Nanobody edits at a helical site on IlvY

The target is the bacterial DNA-binding transcriptional regulator IlvY, possibly a single domain of it: MDLRDLKTFLHLAESRHFGRSARAMHVSPSTLSRQIQRLEEDLGQPLFVRDNRTVTLTEAGEELRVFAQQTLLQYQQLRHTIDQQGRRSLVNYISSAR

The starting binder is a nanobody: QVQLVETGGGSVQAGDSLTLSCAASERLFLGFKLGWYRQVPGKEREPVAALNNLVDLANYADSVEGRFTISRDNAKNTMYLRMSSLKPEDTAVYYCAAERLPKRPNTFEYWGQGTQVTVSS

Here is the predicted structure of the unmutated complex.
Amino acid sequence: MDLRDLKTFLHLAESRHFGRSARAMHVSPSTLSRQIQRLEEDLGQPLFVRDNRTVTLTEAGEELRVFAQQTLLQYQQLRHTIDQQGRRSLVNYISSAR
Amino acid sequence: QVQLVETGGGSVQAGDSLTLSCAASERLFLGFKLGWYRQVPGKEREPVAALNNLVDLANYADSVEGRFTISRDNAKNTMYLRMSSLKPEDTAVYYCAAERLPKRPNTFEYWGQGTQVTVSS
């Protein structure tokens, strides 16, 4: 389970549409389904209700949605911090290079 | 304490475009789920659009899909609702809303005071 898996899961949980999420993640619907199955195997629980007509979260799916929001937010905040340091470091490097 | 202030409402003709703005007292980028709601007098407030930037997902009500666009400008700490091809049935008071993540998506906690949009035929 990695950050890409969490983003893919969160997108599907929020869009409730396999086709839309597959397009957004630039994968085939079968690839999306496999990614979700891998997460379900990792956690040992189904994340979506078994219903071909709806995309509805199980109780475990709701818990993962909260975790995914938390994790992705912390990761994006880290990337923002590193990006700000990179901009400051580049400016300092240019200023001090001579 | 997040304060939200809507601007940009007004009266327009059917077929026109209008952009609503929602200015916030705190930064509203990745840590918030953002939304627009509208209310016709005598009816319940209904969702119009929502934005989840963690996954680059904008959701729209069926009645506005393809006509409205939610967006935001992090530098200005402002979100927008661009409304095109307006119809008389879009006449309502429009509210912006925000919820600090991580939270349940349907539990918006902060609301603006609303801005009137009137569309004449």

The site is helical, and numbering runs sequentially along each chain rather than by an antibody scheme. The binder's CDR2 loop lies against target Leu10, His11, Glu14, Ser15 and Arg20 and reaches Gln69, Leu72 and Leu73. CDR3 rests on target Arg65 and Gln70, while Lys33 of CDR1 forms a salt bridge with target Glu14. All structures and binding changes described here are computed, and none is measured.

Round 1 puts glycine in place of Asn59 and glutamine in place of Arg104, and the predicted verdict on binding is unfavorable. Asn59 hydrogen-bonds to target Arg20 and the backbone of Glu14, which glycine has no side chain to do. Gln104 loses the arginine's faint contact with target Arg65 and Val66. The pose shifts and binder Lys33 loses its salt bridge, so the cost may extend beyond the edited positions. The starting design stays.

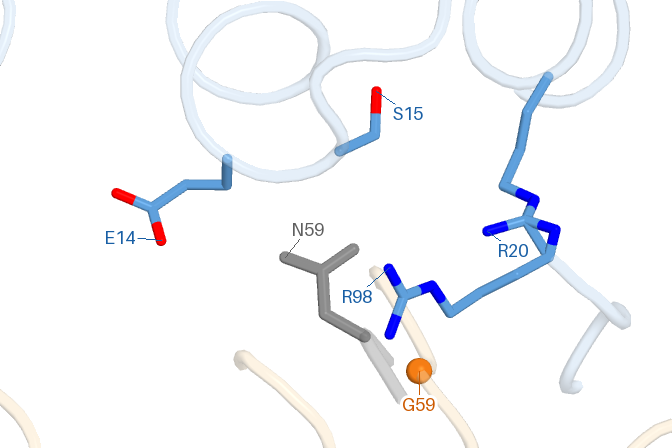
Glycine in place of Asn59 near target Glu14 and Arg20, with the old side chain gray, the new residue orange and the target blue. In every panel, a dashed line is a polar contact in that particular model; a bond that most other predictions lack is treated as absent in the text.

Round 2 tries proline in place of both Asp56 and Leu101. Next to the starting design, this variant is predicted to bind worse and is dropped. Asp56 only brushes target Lys7, whereas Pro56 packs and hydrogen-bonds against His11. Pro101 keeps just a faint touch on target Leu73, and binder Asn59 loses its bond to Glu14. Two rigid prolines may constrain the loops more than the new contacts repay.

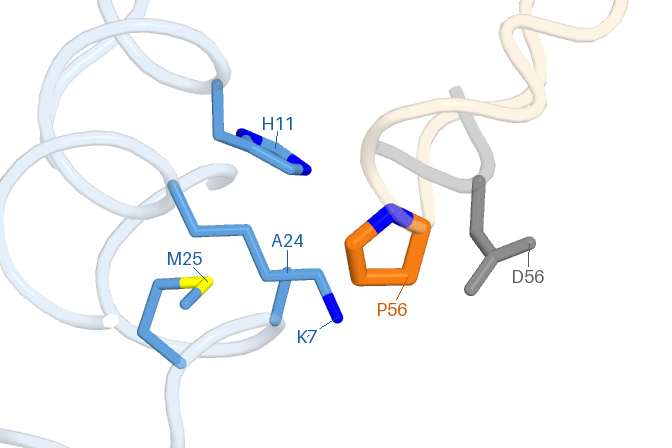
Proline in place of Asp56, with target Lys7 and His11.

With glycine in place of Pro102 and alanine in place of Pro105 in round 3, the modelled complex seems more tightly bound. Pro102 merely packs against target Gln70, but the backbone of Gly102 hydrogen-bonds to both Gln69 and Gln70. Ala105 gives up the proline's contact with target Arg65, which the backbone of binder Arg104 now binds. Removing the prolines plausibly lets the main chain settle against the helix. Both edits are carried forward.

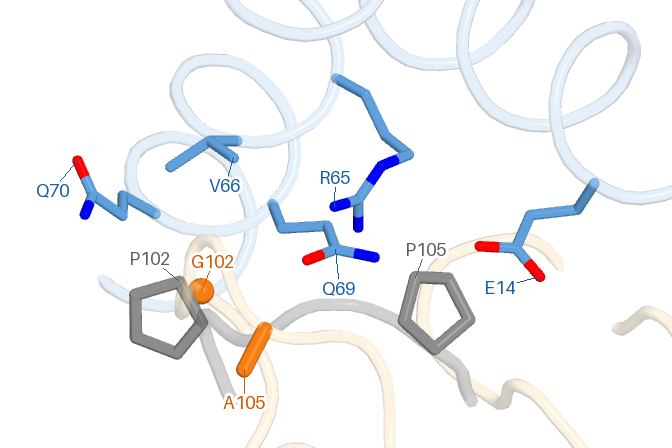
Glycine and alanine in place of Pro102 and Pro105, with target Arg65, Gln69 and Gln70.

Round 4 brings valine in place of Lys103 and glycine in place of Asn106, and the computed effect on binding is neutral. Both original residues only graze the target, around Arg65. Valine does likewise, glycine makes no steady contact, and binder Arg104 loses its backbone bond without evident cost. Neither edit is kept.

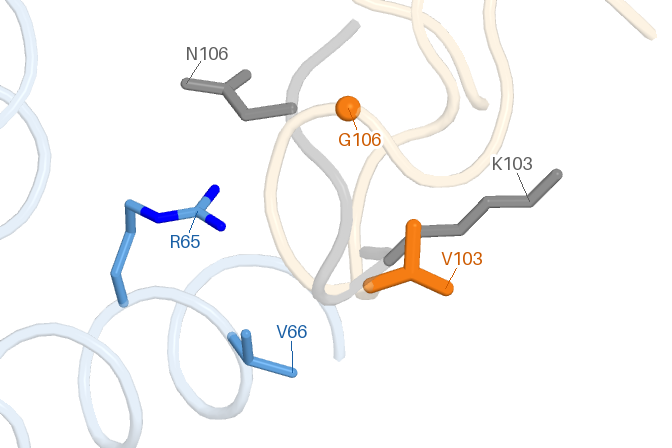
Valine and glycine in place of Lys103 and Asn106, with target Arg65 and Val66.

For round 5, phenylalanine in place of Leu57 and alanine in place of Gly102, the predicted verdict is strongly unfavorable. The ring keeps contact with target His11 but leaves Glu14 and Ser15 for Ala24 and Met25, and binder Ala58 and Asn59 lose their bonds to Arg20. Ala102 packs on target Gln70 without glycine's two hydrogen bonds, perhaps because even a methyl group holds the backbone away. Either edit could be responsible, and both are dropped.

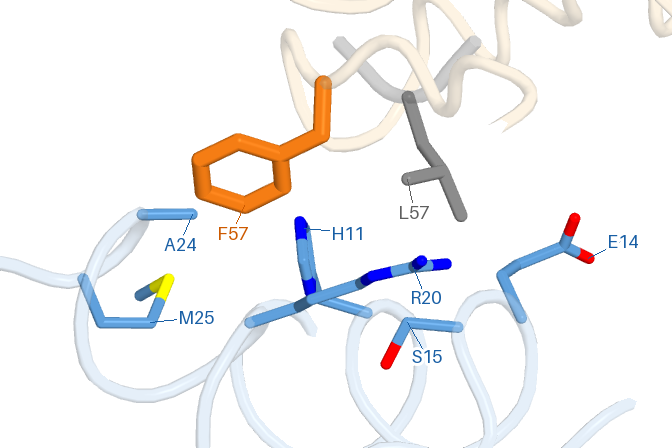
Phenylalanine in place of Leu57, with target His11, Glu14, Ser15, Ala24 and Met25.

Round 6 places valine in place of Asn52 and isoleucine in place of Val55. Next to the best design so far, the variant is predicted to bind better, and both edits are adopted. Isoleucine retains valine's packing on target Lys7, Leu10 and His11 and also reaches Glu14, so its extra carbon may fill the space more completely. Val52, like the asparagine, is barely in contact. Elsewhere, binder Glu65 gains a salt bridge with target Arg20, while binder Leu54 and Ala58 lose some contacts.

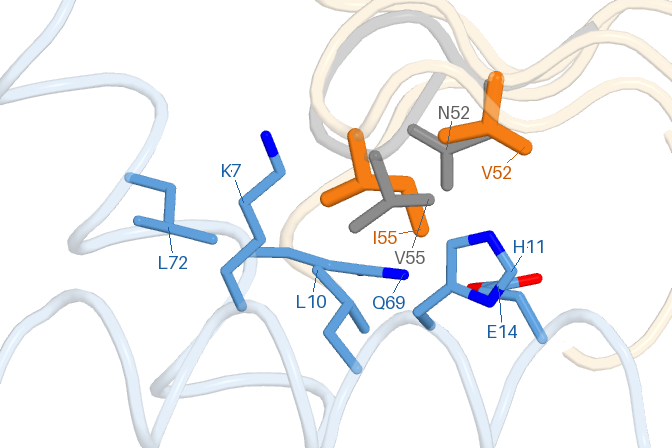
Isoleucine and valine in place of Val55 and Asn52, with target Lys7, Leu10, His11 and Glu14.

With glutamine in place of Leu57 and tyrosine in place of Arg104 in round 7, the modelled complex seems more loosely bound. Gln57 hydrogen-bonds to target His11 but abandons leucine's packing on Glu14 and Ser15. Arg104, which by now forms salt bridges with target Glu59 and Glu63, gives way to a neutral ring hydrogen-bonded to Glu63 and the neighboring helix at Arg65. The new bonds apparently do not make up for the lost packing and charge pairing, and the edits are discarded.

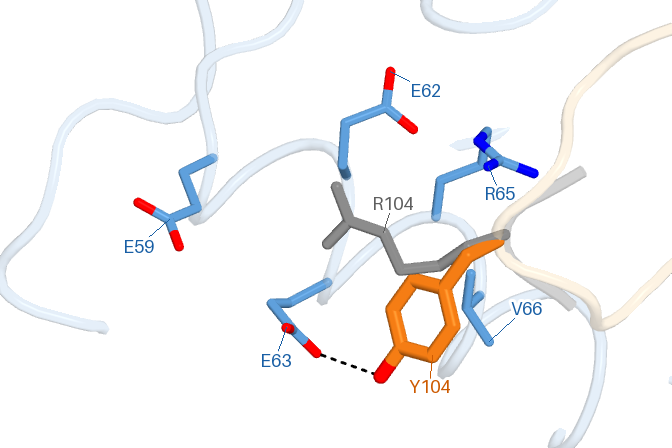
Tyrosine in place of Arg104, with target Glu59, Glu63, Arg65 and Val66.

The computed effect of round 8, phenylalanine in place of Leu57 and isoleucine in place of Ala58, is an improvement. This time the ring covers the same target residues as leucine, His11, Glu14 and Ser15, presumably with more surface. Position 58 has no steady contact before or after. Binder Lys33 and Val52 now pack on Glu14, and the backbone of Lys103 bonds to target Arg65. The contrast with round 5 suggests that phenylalanine's value depends on the accompanying residues. Both edits are kept.

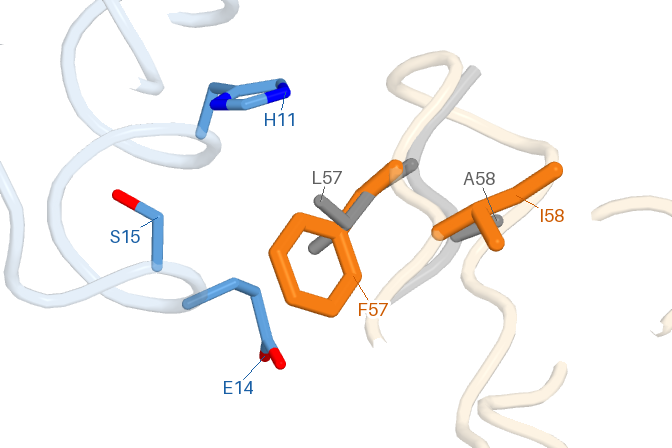
Phenylalanine and isoleucine in place of Leu57 and Ala58, with target His11, Glu14 and Ser15.

Round 9 tries arginine in place of Gly31 and valine in place of Lys103, and the predicted verdict is neutral. Gly31 skims target Leu73, and arginine adds only a glancing contact with Gln77. Val103 preserves the bond to target Arg65, which comes from the binder's backbone. The best design so far is unchanged.

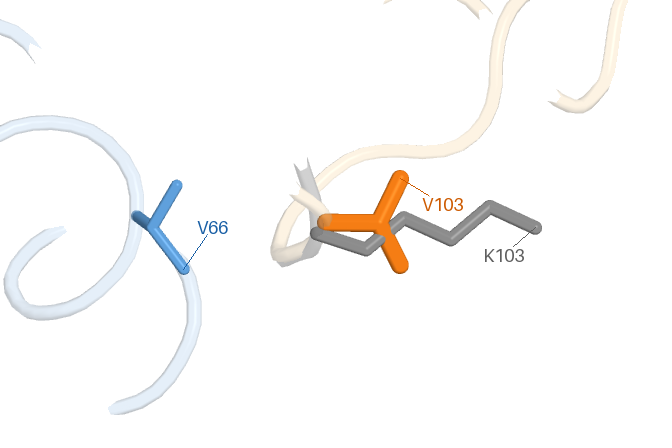
Valine in place of Lys103, with target Val66.

In round 10, the variant with proline in place of Ile55 and asparagine in place of Gly102 is predicted to bind far worse and is set aside. No reliable pose emerges, so its contacts cannot be described. The edits remove a side chain that spans four target residues and a glycine that bonds to Gln69 and Gln70, which may unsettle both loops at once.

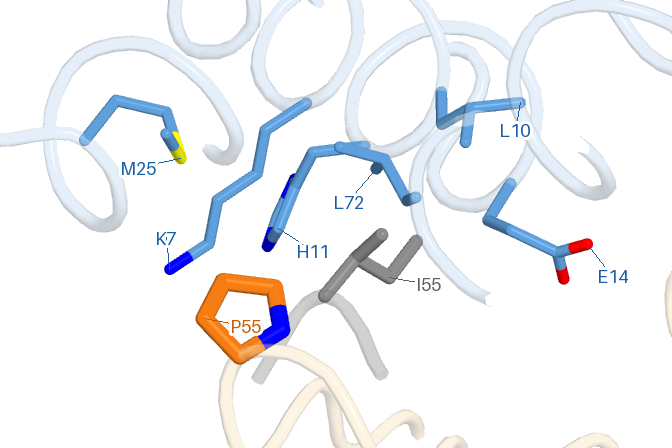
Proline in place of Ile55, laid onto the earlier design's pose, with target Lys7, Leu10, His11 and Glu14.

With methionine in place of Lys103 and tyrosine in place of Arg104 in round 11, the modelled complex seems just as tightly bound. Met103 keeps the backbone bond to target Arg65. Tyr104 exchanges arginine's salt bridges for a hydrogen bond to target Glu63 and packing on Glu63 and Val66. Since tyrosine is tolerated here, Gln57 becomes the likelier cause of the loss in round 7. Neither edit is adopted.

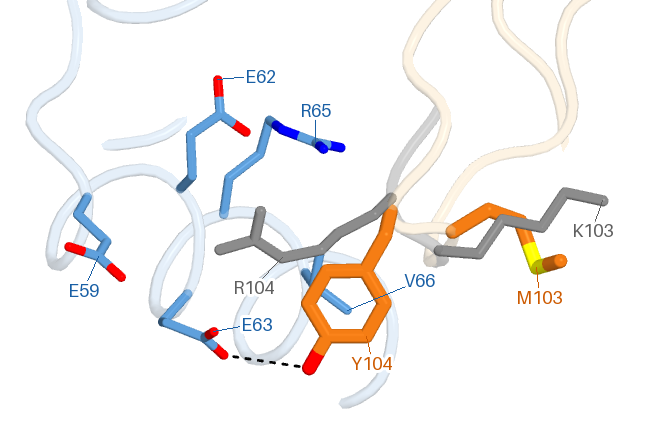
Tyrosine and methionine in place of Arg104 and Lys103, with target Glu59, Glu63 and Val66.

Round 12 introduces isoleucine in place of Val52 and tyrosine in place of Ala105, with a neutral computed effect. Ile52 packs on target Glu14 as valine does, and Tyr105, like alanine, hardly meets target Arg65. The added bulk finds no new partner, and the edits are left behind.

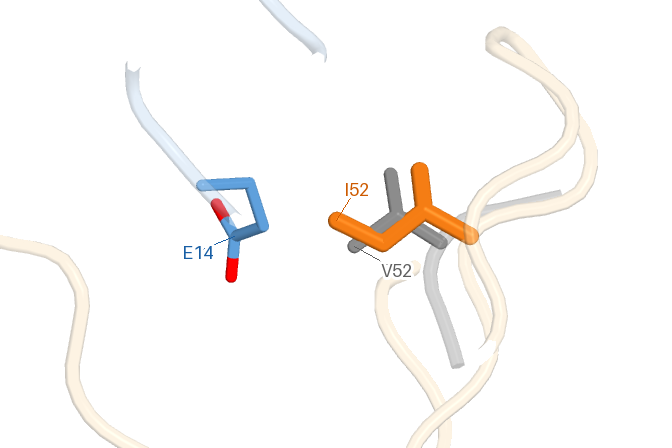
Isoleucine in place of Val52, with target Glu14.

For round 13, glutamine in place of Lys103 and glycine in place of Asn106, the predicted verdict is neutral. The backbone bond from position 103 to target Arg65 survives another side chain, and position 106 has no steady contact in either form. The best design so far stands.

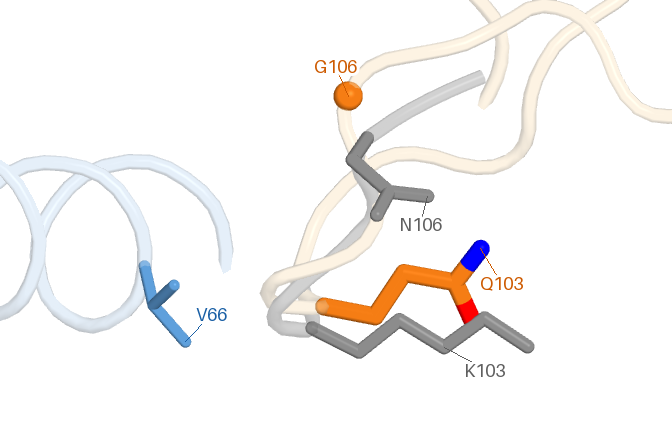
Glutamine and glycine in place of Lys103 and Asn106, with target Val66.

Round 14 puts methionine in place of Leu54 and alanine in place of Ile55, and the variant is predicted to bind far worse. Met54 keeps leucine's packing on target Leu72 and Leu73 and adds contacts with Gln69 and Gln76, but Ala55 loses all of isoleucine's. Binder Phe57 moves from Glu14 and Ser15 toward Lys7 and Leu10, as though filling the vacancy, and binder Asp56 loses a salt bridge with Lys7. The truncation at 55 is the more plausible cause, and neither edit is kept.

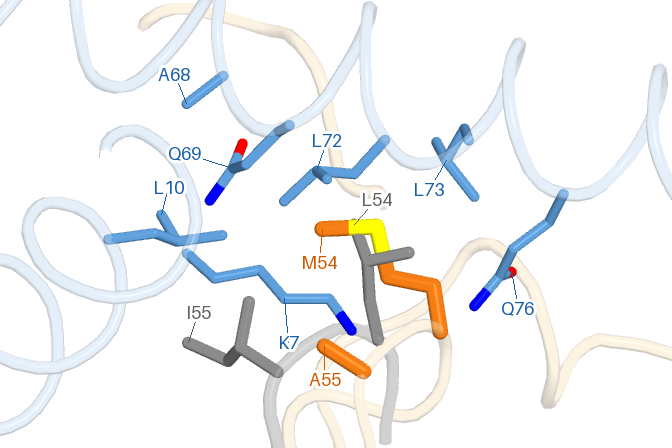
Methionine and alanine in place of Leu54 and Ile55, with target Lys7, Leu10, Leu72 and Leu73.

With tyrosine in place of Leu30 and threonine in place of Gly102 in round 15, the modelled complex seems more loosely bound. Tyr30 packs on target Gln76 as leucine does. Thr102 loses both of glycine's hydrogen bonds, and binder Leu101, Lys103 and Arg104 each lose a contact, suggesting that the branched side chain displaces CDR3. The variant is dropped.

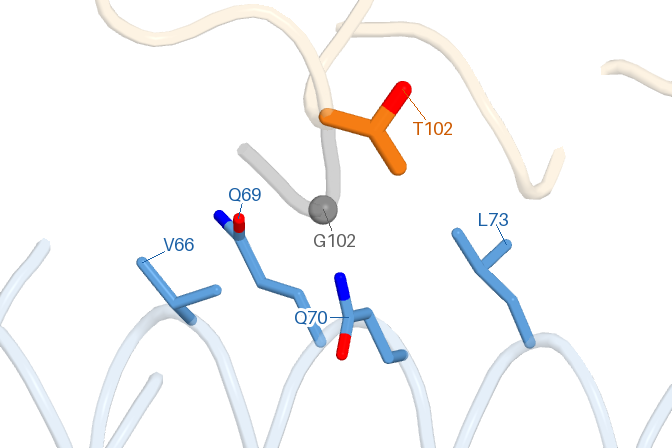
Threonine in place of Gly102, with target Gln69, Gln70 and Leu73.

The computed effect of round 16, serine in place of Val52 and histidine in place of Phe57, is a large reduction in binding. Ser52 trades packing on target Glu14 for a hydrogen bond, His57 touches the same residues as phenylalanine, and binder Lys33 stops packing on Glu14. These modest changes do not explain the size of the loss, although polar groups cost more to strip of water. Both edits are discarded.

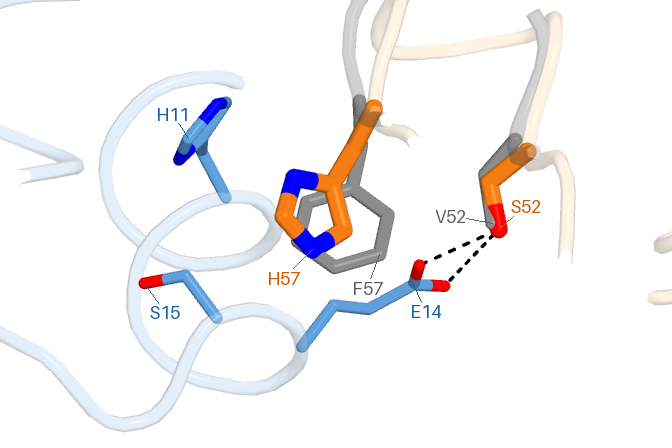
Histidine and serine in place of Phe57 and Val52, with target His11, Glu14 and Ser15.

Round 17 tries leucine in place of Phe57 and methionine in place of Gly102, and the predicted verdict is strongly unfavorable. Leu57 keeps the ring's partners, but binder Lys33 and Val52 cease packing on target Glu14. Met102 packs on target Gln70 without glycine's bonds, and binder Lys103 loses its bond to Arg65, though Leu101 gains one to Gln69. Because leucine served in earlier designs, methionine probably contributes much of the loss. Neither edit is kept.

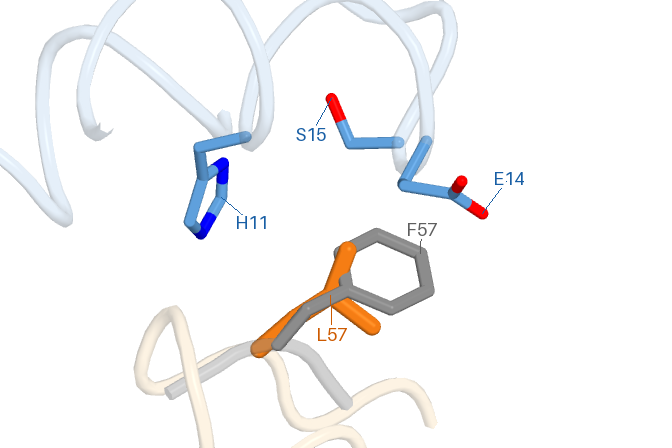
Leucine in place of Phe57, with target His11, Glu14 and Ser15.

The best design overall comes from round 8 and carries Val52, Ile55, Phe57, Ile58, Gly102 and Ala105. It has a confidently modelled interface and is predicted to bind far better than the start: QVQLVETGGGSVQAGDSLTLSCAASERLFLGFKLGWYRQVPGKEREPVAALVNLIDFINYADSVEGRFTISRDNAKNTMYLRMSSLKPEDTAVYYCAAERLGKRANTFEYWGQGTQVTVSS

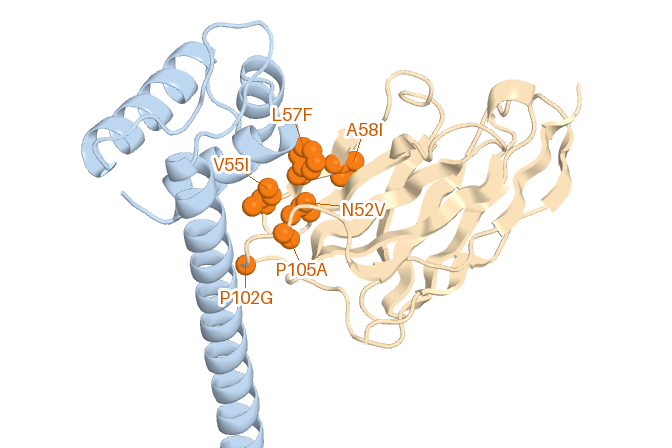
The final complex, with the target pale blue, the binder pale orange and side chains that differ from the start as orange spheres.

Although every edit is tested in a pair, the predictions consistently favor nonpolar packing by CDR2. They favor isoleucine at binder position 55 against target Lys7, Leu10, His11 and Glu14, phenylalanine at 57 over His11, Glu14 and Ser15, and valine or isoleucine at 52 beside Glu14. Binder Leu54 covers target Leu72 and Leu73, while binder Lys33 and Asp56 pair with the opposite charges of target Glu14 and Lys7.

In CDR3, the predictions favor glycine at 102, whose backbone bonds to target Gln69 and Gln70, and every variant replacing it fares worse. Position 103 binds target Arg65 through its backbone and accepts varied side chains, 104 accepts arginine or tyrosine near target Glu63, and 105 and 106 appear permissive. The changes to avoid, on this computed evidence, are any side chain at 102, alanine or proline at 55, and polar replacements for the nonpolar residues at 52 and 57, even where they add a hydrogen bond.